A nanobody against a LytTR family regulator from Fibrisoma limi

An arginine in a short helix stands out at this site, offering both a positive charge and a long side chain to lie against. Beside it are a strand, a glycine-containing loop and the target's C-terminal helix. The target is a two-component transcriptional regulator of the LytTR family from Fibrisoma limi, possibly just one domain of it, and the binder is a 122-residue nanobody. All structures and effects here come from computer prediction, and none has been confirmed by experiment.

Target sequence: MDASDNRITSSAFFTVFSDYKQVRIYFDDVLYIEGLKDYAKIFIVSSQYPIVTRSNLKTLFARLPVGQFCRVHQSFIVAIKRITAHQKARLFIGTQEIPVGGRFAKEFERVMNNSY

Starting nanobody: QVQLQESGGGSVQAGGSLTLSCAASGYDEEINAMGWFRQAPGKENEGVAAIYIGDGATTYADSVKGRFTISRDNAKDTVYLRMNSLKPEDTAIYYCASGSWDYGTRRFRVYWGQGTQVTVSS

Predicted structure:
């Protein structure tokens, strides 16, 4: 996997390797990203199937535009614009329930308060 | 402030149809998404359907996909949930919810309706 090919080159999308091909993913299309050991599933509005890539959430999060995504759990990054609701220690992306981990609660509250 | 009022609940036999509506008042331009959630006795809230106001994208729980349709009337501040092919498992209190960025406090706010009962008998 050539990391330079996954470099973000515009404000509209990023690129990952999935099944031996480059896949372009628009930031506005992302719902959430689930980390599973050595790979990540990137869930998008435009498909019922996630894009699967070999990467971890730390590396992926570093490539995402500041202020548009939030790491809310050891296994989840969410698109802030796709949060539909939150209640207790969980949030919803569309209809999908995502847990907010205790270590991530402070950052989640900061994002929800949108400090200026 | 957004205030949400659900209507359209009731009792219906399995296989029947109902349409829920959610009327918003105090609506501002910062509403991000509206959705329907449901709570069956002894269970936690679950998402049923949601619609994003900006781009119109919709999402559905797997359990209702193909049977339920969320829509919004652009001329009115109303979101609808058309429920077809209803099953006893759909019995729950259905809540409308709105997620928005409160311009005055600059916080993400979630508003919930009071809920409307849907009962599906076999």
């Amino acid at each position: 996997m050539d990391a330079s090919d996954n470099r973000i080159t515009s404000s509209a999308f990023f690129t990952v390797f999935s099944d031996y091909k480059q896949v372009r993913i628009y930031f506005d299309d992302v719902l959430y990203i689930e980390g599973l050991k050595d790979y990540a599933k990137i869930f998008i509005v435009s498909s019922q199937y996630p894009i699967v890539t070999r990467s971890n959430l730390k590396t992926l999060f570093a490539r995402l535009p500041v202020g548009q995504f939030c790491r809310v759990h050891q296994s989840f990054i969410v698109a802030i614009k796709r949060i539909t609701a939150h209640q207790k220690a969980r949030l919803f992306i569309g209809t999908q329930e995502i847990p907010v981990g205790g270590r991530f609660a402070k950052e989640f509250e900061r994002v929800m308060n949108n400090s200026y | 402030q957004v205030q949400l009022q659900e209507s359209g609940g009731g009792s219906v036999q399995a296989g029947g149809s109902l349409t829920l509506s959610c009327a918003a008042s105090g609506y501002d331009e910062e509403i991000n998404a509206m959705g329907w959630f449901r709570q069956a006795p002894g269970k936690e809230n679950e998402g049923v359907a949601a619609i994003y106001i900006g781009d119109g994208a919709t999402t559905y729980a797997d359990s209702v996909k193909g049977r339920f349709t969320i829509s919004r009337d652009n001329a009115k501040d109303t979101v609808y949930l058309r429920m077809n092919s209803l099953k006893p498992e759909d019995t729950a209190i259905y809540y409308c919810a709105s997620g928005s960025w409160d311009y005055g406090t600059r916080r993400f706010r979630v508003y919930w309706g009071q809920g409307t009962q849907v009962t599906v008998s076999s």

Numbering runs sequentially along each chain and follows no antibody scheme. Each step makes one or more swaps in the template, meaning the best design so far. Swapped residues are always the binder's, and the partners they touch are the target's.

Step 1 makes Asn32Val in CDR1 and Ser98Arg in CDR3. Asn32 hydrogen-bonds to the backbone of target Lys81 and Ile83, while Ser98 only grazes Thr84. One would expect this variant to bind more weakly than the template. Val32 hardly reaches the target, and Arg98 finds no lasting partner. Valine's side chain cannot form hydrogen bonds, which may explain part of the loss.

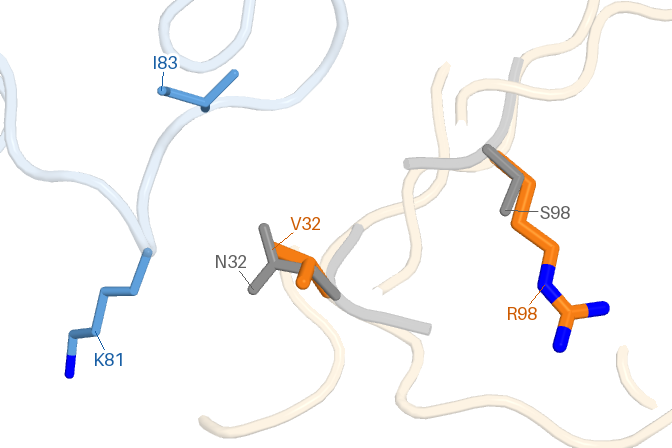
Asn32Val and Ser98Arg near target Lys81 and Ile83, with old side chains gray, new ones orange and target residues blue. In every panel, a dashed line is a polar contact in that particular model; the text counts only contacts that most of the models share.

Step 2 pairs Tyr52Arg in CDR2 with Gly99Thr in CDR3. Tyr52 rests on target Arg82 and Thr84 and hydrogen-bonds to the backbone of Arg82 and Gly94, while Gly99 skims Thr84. The variant is predicted to bind far less strongly. No reliable placement emerges for it. Trading an aromatic ring for a positive charge beside Arg82 is a plausible cause, though Thr99 may contribute.

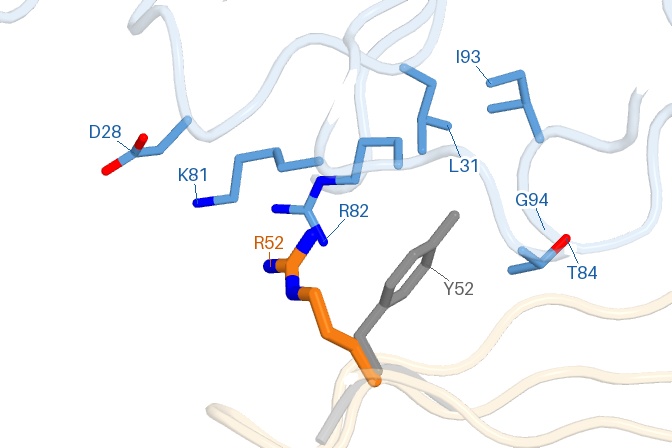
Tyr52Arg laid onto the template's pose, near target Arg82, Thr84 and Gly94.

Step 3 is Phe108Val alone. This CDR3 phenylalanine lies against target Ile83, His86 and Met112, and pairs backbone to backbone with Met112. The swap is predicted to undermine the interaction. Val108 touches Ile80 and Met112 but loses the other contacts, and binder Asn32 gives up its hydrogen bonds. Valine seems too short to span this largely hydrophobic patch.

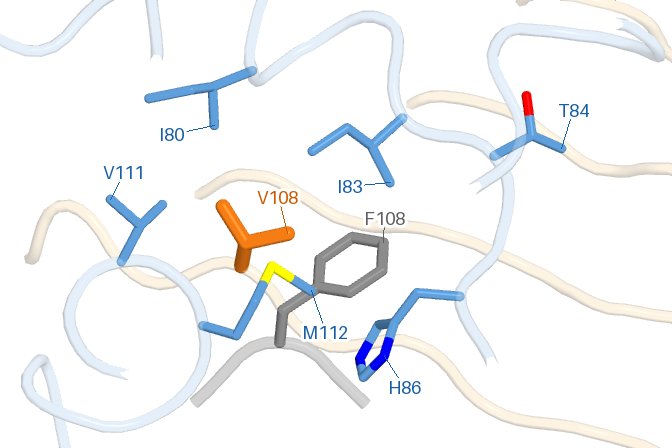
Phe108Val among target Ile80, Ile83, His86 and Met112.

Step 4 combines Phe108Val with Arg106Ser, also in CDR3. Phe108 has the contacts just described, and Arg106 leans on target Tyr116. The modelled effect on target engagement is about neutral, so the template stays. Ser106 hydrogen-bonds to the backbone of Gly67, and Val108 gains a backbone bond with Val111. Since Val108 alone does worse, the serine appears to compensate, perhaps by letting the loop settle differently.

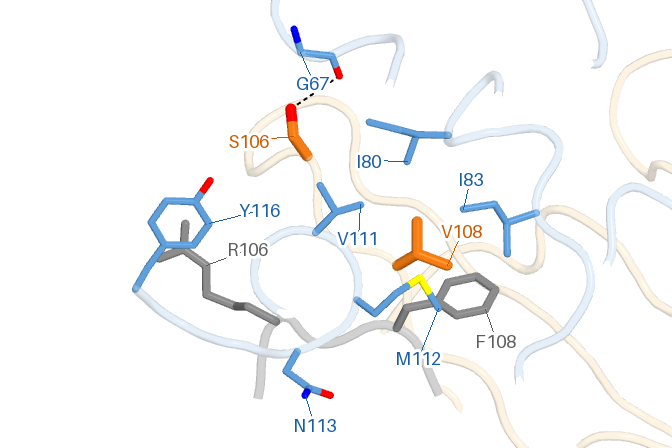
Phe108Val and Arg106Ser with target Gly67, Ile80, Val111, Met112 and Tyr116.

Step 5 makes Asp55Asn in CDR2 and Arg107Gly in CDR3. Asp55 forms a salt bridge with target Arg82, and Arg107 sits against Asn113. Given these swaps, the variant is expected to fall far short of the template in binding. Both new residues make only glancing contact. Neutral asparagine cannot keep the salt bridge, and glycine removes a side chain and may loosen the loop, so either could be responsible.

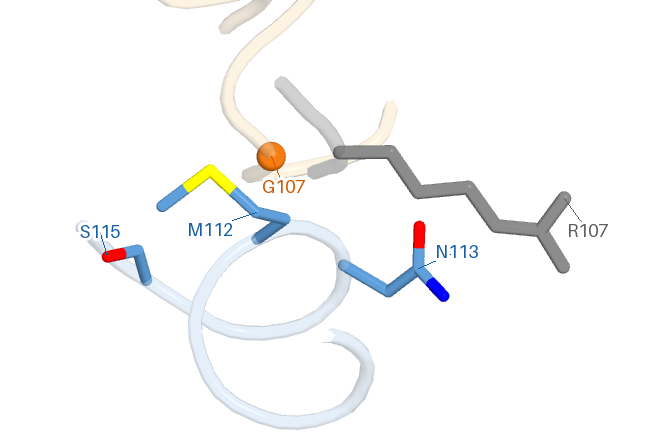
Arg107Gly beside target Met112, Asn113 and Ser115.

Step 6 is Tyr52Asp alone, replacing the ring that rests on target Arg82 and Thr84 and bonds to the nearby backbone. In the prediction, the variant performs far worse than the template. It has no dependable pose. A negative charge might seem to suit Arg82, but aspartate probably lacks both the reach and the flat surface that tyrosine supplies.

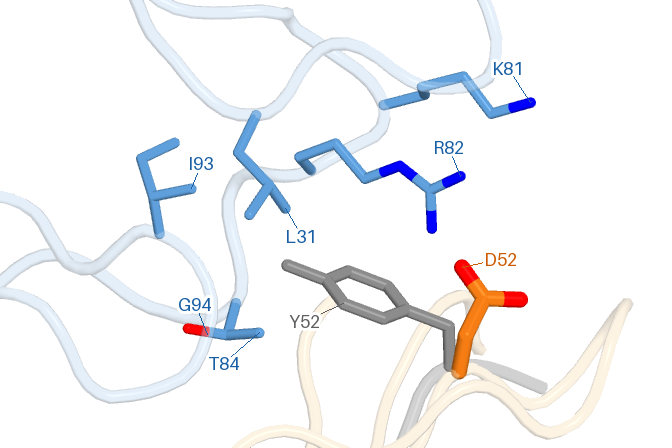
Tyr52Asp laid onto the template's pose, near target Arg82, Thr84 and Gly94.

Step 7 makes Phe108Leu and Val110Thr in CDR3. Phe108 covers target Ile83, His86 and Met112, and Val110 touches Ala85 and His86. One would expect this variant to bind more tightly, and it becomes the template. Leu108 nestles against Ile80, Ile83, Val111 and Met112, with backbone bonds to Val111 and Asn113. Thr110 keeps the Ala85 contact, and binder Gly99 gains a backbone bond with target Thr84. Leucine's flexibility may suit the patch, but neither swap is tested separately.

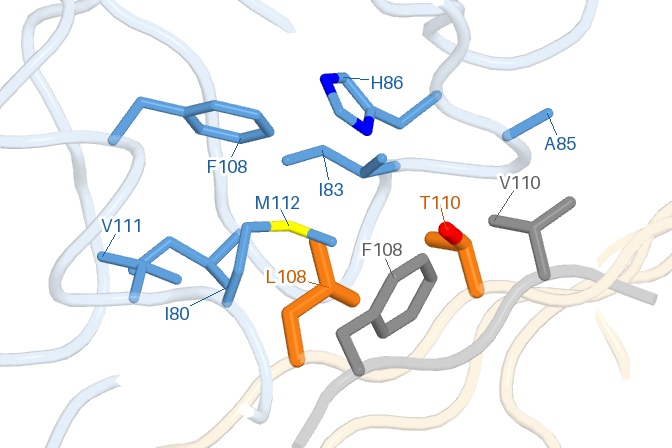
Phe108Leu and Val110Thr with target Ile80, Ile83, Ala85, His86, Val111 and Met112.

Step 8 makes Gly99Leu and Trp101Ile, both in CDR3. Gly99 has only its backbone bond with target Thr84, while Trp101 lies on Ile80 and Lys81. The variant is predicted to bind more strongly, and both swaps are carried forward. Leu99 presses against Ile83 and Thr84, Ile101 turns to Tyr116, and binder Ala50 and Tyr52 now touch Thr84 too. Leucine may fill space that glycine leaves empty, though the gain belongs to the pair.

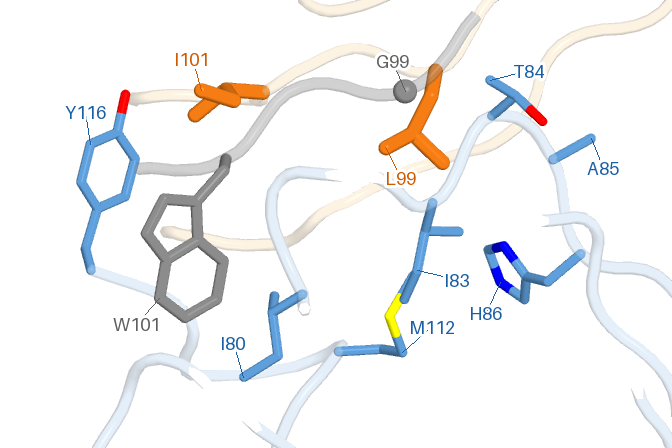
Gly99Leu and Trp101Ile with target Ile80, Ile83, Thr84 and Tyr116.

Step 9 makes Ile101Met and Leu108Val. Ile101 touches target Tyr116, and in this template Leu108 meets Met112 and Ser115, with a backbone bond to Met112. The interaction is predicted to weaken. Met101 holds on to Tyr116, but Val108 keeps only its packing against Met112. As in step 3, the short side chain at 108 is the likelier cause.

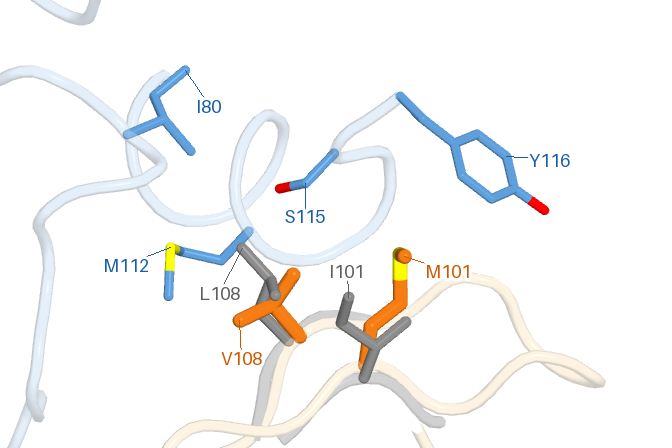
Leu108Val and Ile101Met with target Ile80, Met112, Ser115 and Tyr116.

Step 10 makes Tyr52Arg and Asp55Glu. Both original residues engage target Arg82, the tyrosine through packing and a backbone hydrogen bond and the aspartate through its charge. The computed effect on engagement is a large reduction. The variant finds no convincing pose. Glutamate preserves the negative charge, so suspicion falls mainly on Arg52, which this step shares with step 2.

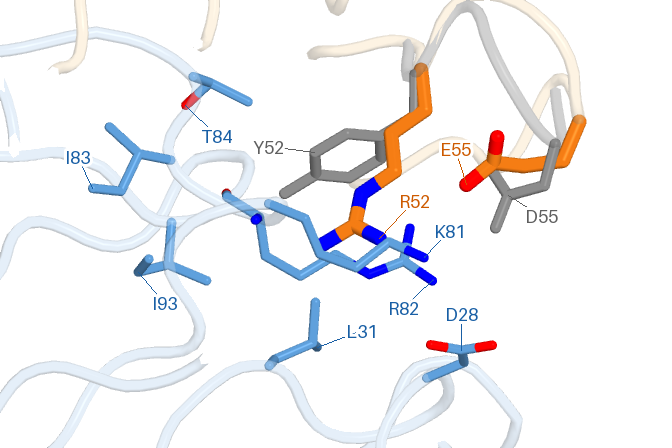
Tyr52Arg and Asp55Glu laid onto the template's pose, near target Lys81, Arg82 and Thr84.

Step 11 restores two starting residues with Leu99Gly and Thr110Val. Leu99 sits on target Ile83 and Thr84. Thr110 touches Ala85 and now hydrogen-bonds to both the backbone and side chain of His86. The variant is expected to bind far more weakly than the template. Gly99 just brushes Thr84, and Val110 touches Ala85 and His86 without hydrogen bonds. Lost packing and the missing hydroxyl probably both matter, in unknown shares.

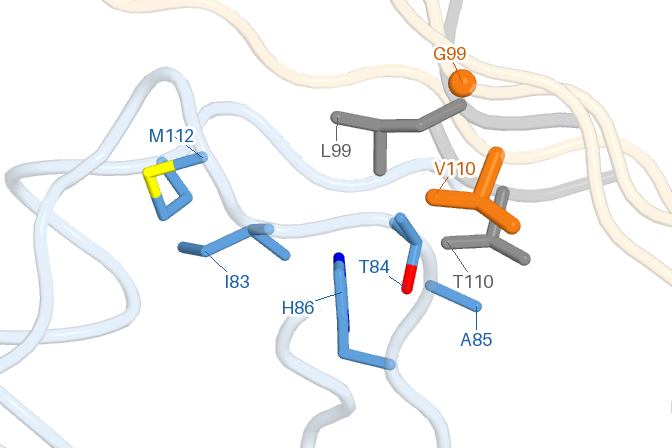
Thr110Val and Leu99Gly with target Ile83, Thr84, Ala85 and His86.

Step 12 pairs Thr59Lys in CDR2 with Leu108Ser. Thr59 rests on target Gly94 and hydrogen-bonds to the backbone of Thr95, while Leu108 lies on Met112 and Ser115. As modelled, the variant performs far worse than the template. Its position on the target is unresolved. Serine offers little to a hydrophobic patch, and lysine may be too long for the close approach to Gly94.

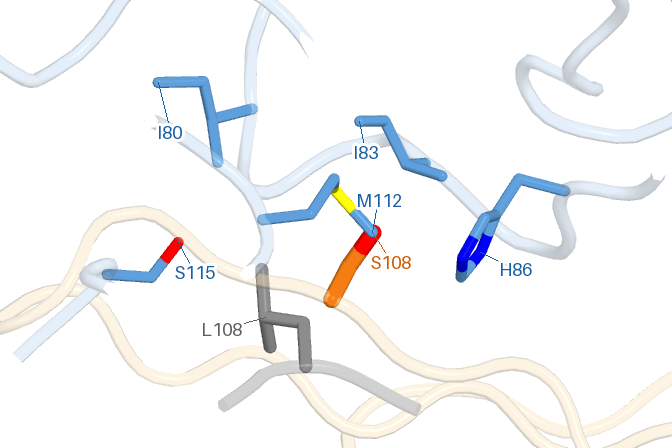
Leu108Ser laid onto the template's pose, near target Ile80, Ile83, Met112 and Ser115.

Step 13 is Ala50Met alone, in CDR2, where the alanine's methyl group meets target Thr84 and Gly94. One would expect much weaker binding from this variant. Met50 touches the same residues, and the only contact lost is between binder Arg106 and target Tyr116. The contacts do not explain so large a drop, although crowding by the bigger side chain is possible.

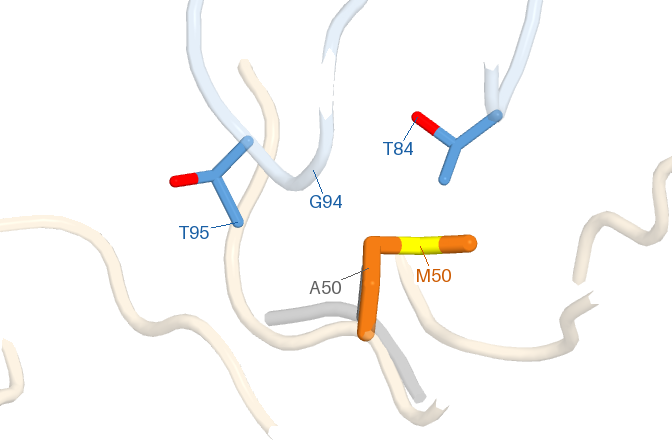
Ala50Met beside target Thr84, Gly94 and Thr95.

Step 14 makes Asp55His and, in CDR3, Asp102Tyr. Asp55 holds the salt bridge to target Arg82, while Asp102 has no regular partner. The variant is expected to bind less strongly. Neither new residue makes a stable contact, and binder Thr59 loses its bond to target Thr95. Removal of the negative charge facing Arg82 is the simplest explanation, in line with step 5.

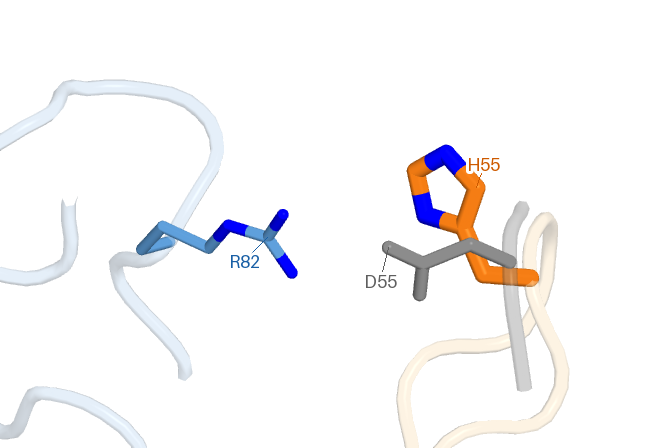
Asp55His near target Arg82.

Step 15 makes Tyr103Trp and Thr110His in CDR3. Tyr103 has no consistent contact, while Thr110 touches target Ala85 and hydrogen-bonds to His86. These swaps are predicted to undermine the interaction. Trp103 reaches Ile80 and Lys81, and His110 still engages His86, but the Ala85 contact disappears. So do the contacts with Tyr116 and binder Leu108's backbone bond to Met112. The larger side chains may shift the loop at a cost that outweighs their new contacts.

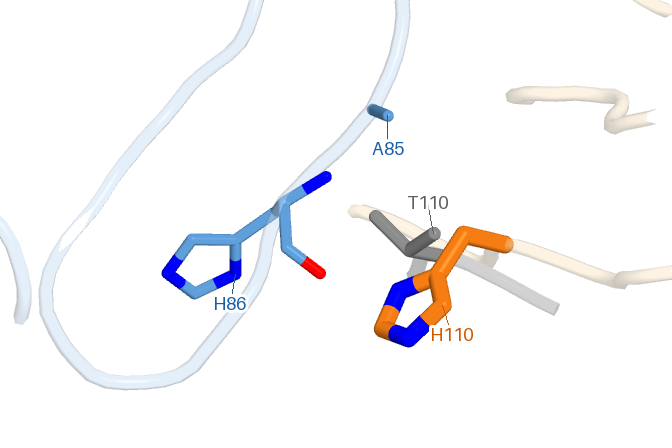
Thr110His beside target Ala85 and His86.

Step 16 makes Leu99Glu and Ile101Trp. Leu99 covers target Ile83 and Thr84, and Ile101 touches Tyr116. The modelled effect on engagement is a steep decline. No trustworthy pose results. Earlier templates accommodate Trp101, so a charge against hydrophobic Ile83 is the stronger suspect, though the two new residues could also crowd each other.

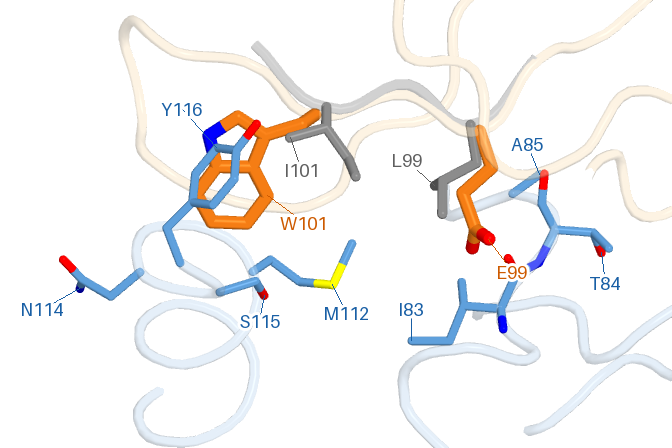
Ile101Trp and Leu99Glu laid onto the template's pose, near target Ile83, Thr84 and Tyr116.

Step 17 is Leu108Arg alone. Leu108 lies against target Met112 and Ser115 and has a backbone bond with Met112. The variant is expected to surpass the template in binding, and it takes its place. Arg108 keeps that bond and packs against Ile80 and Met112. Binder Thr105 and Arg106 now engage target Asn114, while the Tyr116 contacts go. With no salt bridge in sight, arginine probably contributes through its long aliphatic stem, leaving the charged tip free to face water.

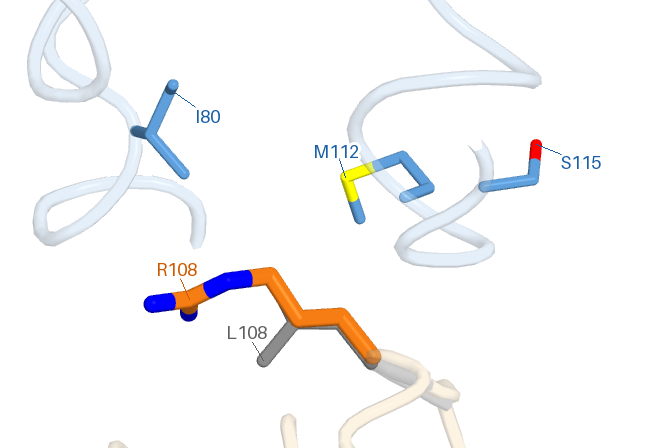
Leu108Arg with target Ile80, Met112 and Ser115.

Step 18 is Leu99Trp alone, at the leucine resting on target Ile83 and Thr84. In the prediction, the variant performs worse than the template. Trp99 keeps those contacts, reaches Met112 and hydrogen-bonds to the Ile83 backbone. However, binder Asn32, Ala33 and Thr105 lose contacts with target Lys81, Thr84 and Asn114, respectively. The bulky ring seems to gain its own contacts by displacing its neighbors.

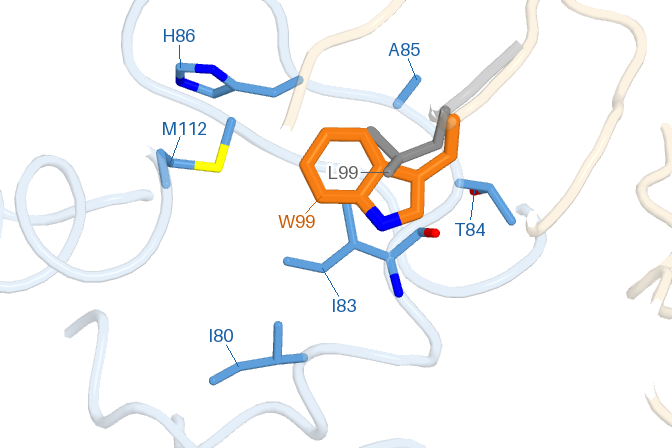
Leu99Trp among target Ile83, Thr84 and Met112.

Step 19 makes Tyr52Asp and Asp55Glu. Tyr52 packs and hydrogen-bonds around target Arg82, Thr84 and Gly94, and Asp55 pairs with the charge of Arg82. One would expect the variant to bind more weakly. Glu55 maintains the salt bridge, but Asp52 has no persistent contact, so the missing tyrosine is the likely cost. The drop is milder than in step 6, perhaps because the remodelled CDR3 or Glu55 helps hold the pose.

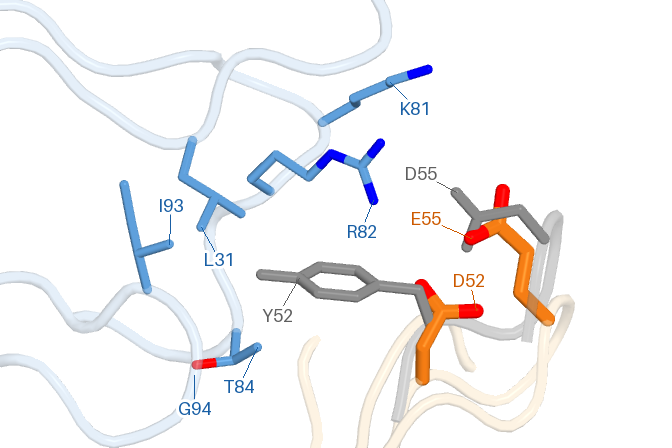
Tyr52Asp and Asp55Glu with target Arg82, Thr84 and Gly94.

The best design overall comes from step 17. It differs from the start by Gly99Leu, Trp101Ile, Phe108Arg and Val110Thr, all in CDR3. It is predicted to bind far better than the starting nanobody, and its interface is modelled with confidence.

Final nanobody: QVQLQESGGGSVQAGGSLTLSCAASGYDEEINAMGWFRQAPGKENEGVAAIYIGDGATTYADSVKGRFTISRDNAKDTVYLRMNSLKPEDTAIYYCASLSIDYGTRRRRTYWGQGTQVTVSS

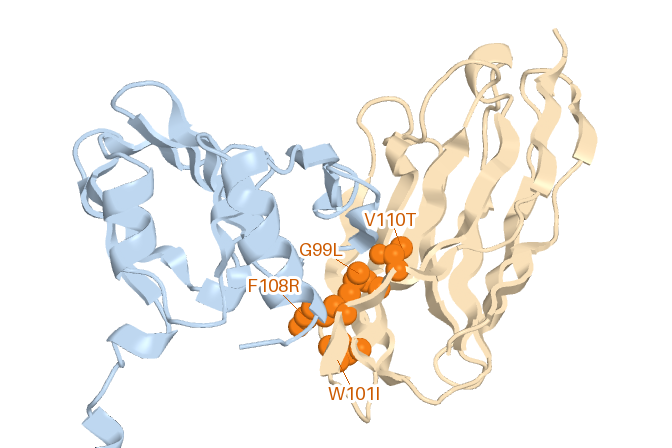
The whole final complex, with the target pale blue, the binder pale orange and side chains that differ from the start as orange spheres.

Around target Arg82, Thr84 and Gly94, the predictions favor the original CDR2. That means tyrosine at binder position 52 for packing and backbone hydrogen bonds, a negative charge at 55 for the salt bridge, and a small residue at 50. Asn32 and Thr59 add hydrogen bonds to the target backbone, although neither is tested alone. Framework residues Phe37 and Trp112 support the interface at target Ala85.

In CDR3, the predictions favor a medium-sized hydrophobic residue such as leucine at 99, against target Ile83 and Thr84, and a small hydroxyl-bearing residue at 110, beside Ala85 and His86. The evidence for both comes largely from paired swaps. Position 108 does best with a long, flexible side chain that can lie across target Ile80 and Met112, with arginine ahead of leucine. Ile101 is carried along but has no steady contact in the final model.

The predictions argue against a charged residue at 52, loss of the acid at 55, extra bulk at 50, and glycine, glutamate or tryptophan at 99. Short side chains at 108 also fare poorly, except when valine is accompanied by Ser106. A larger residue that makes more contacts of its own is disfavored here when its neighbors lose theirs.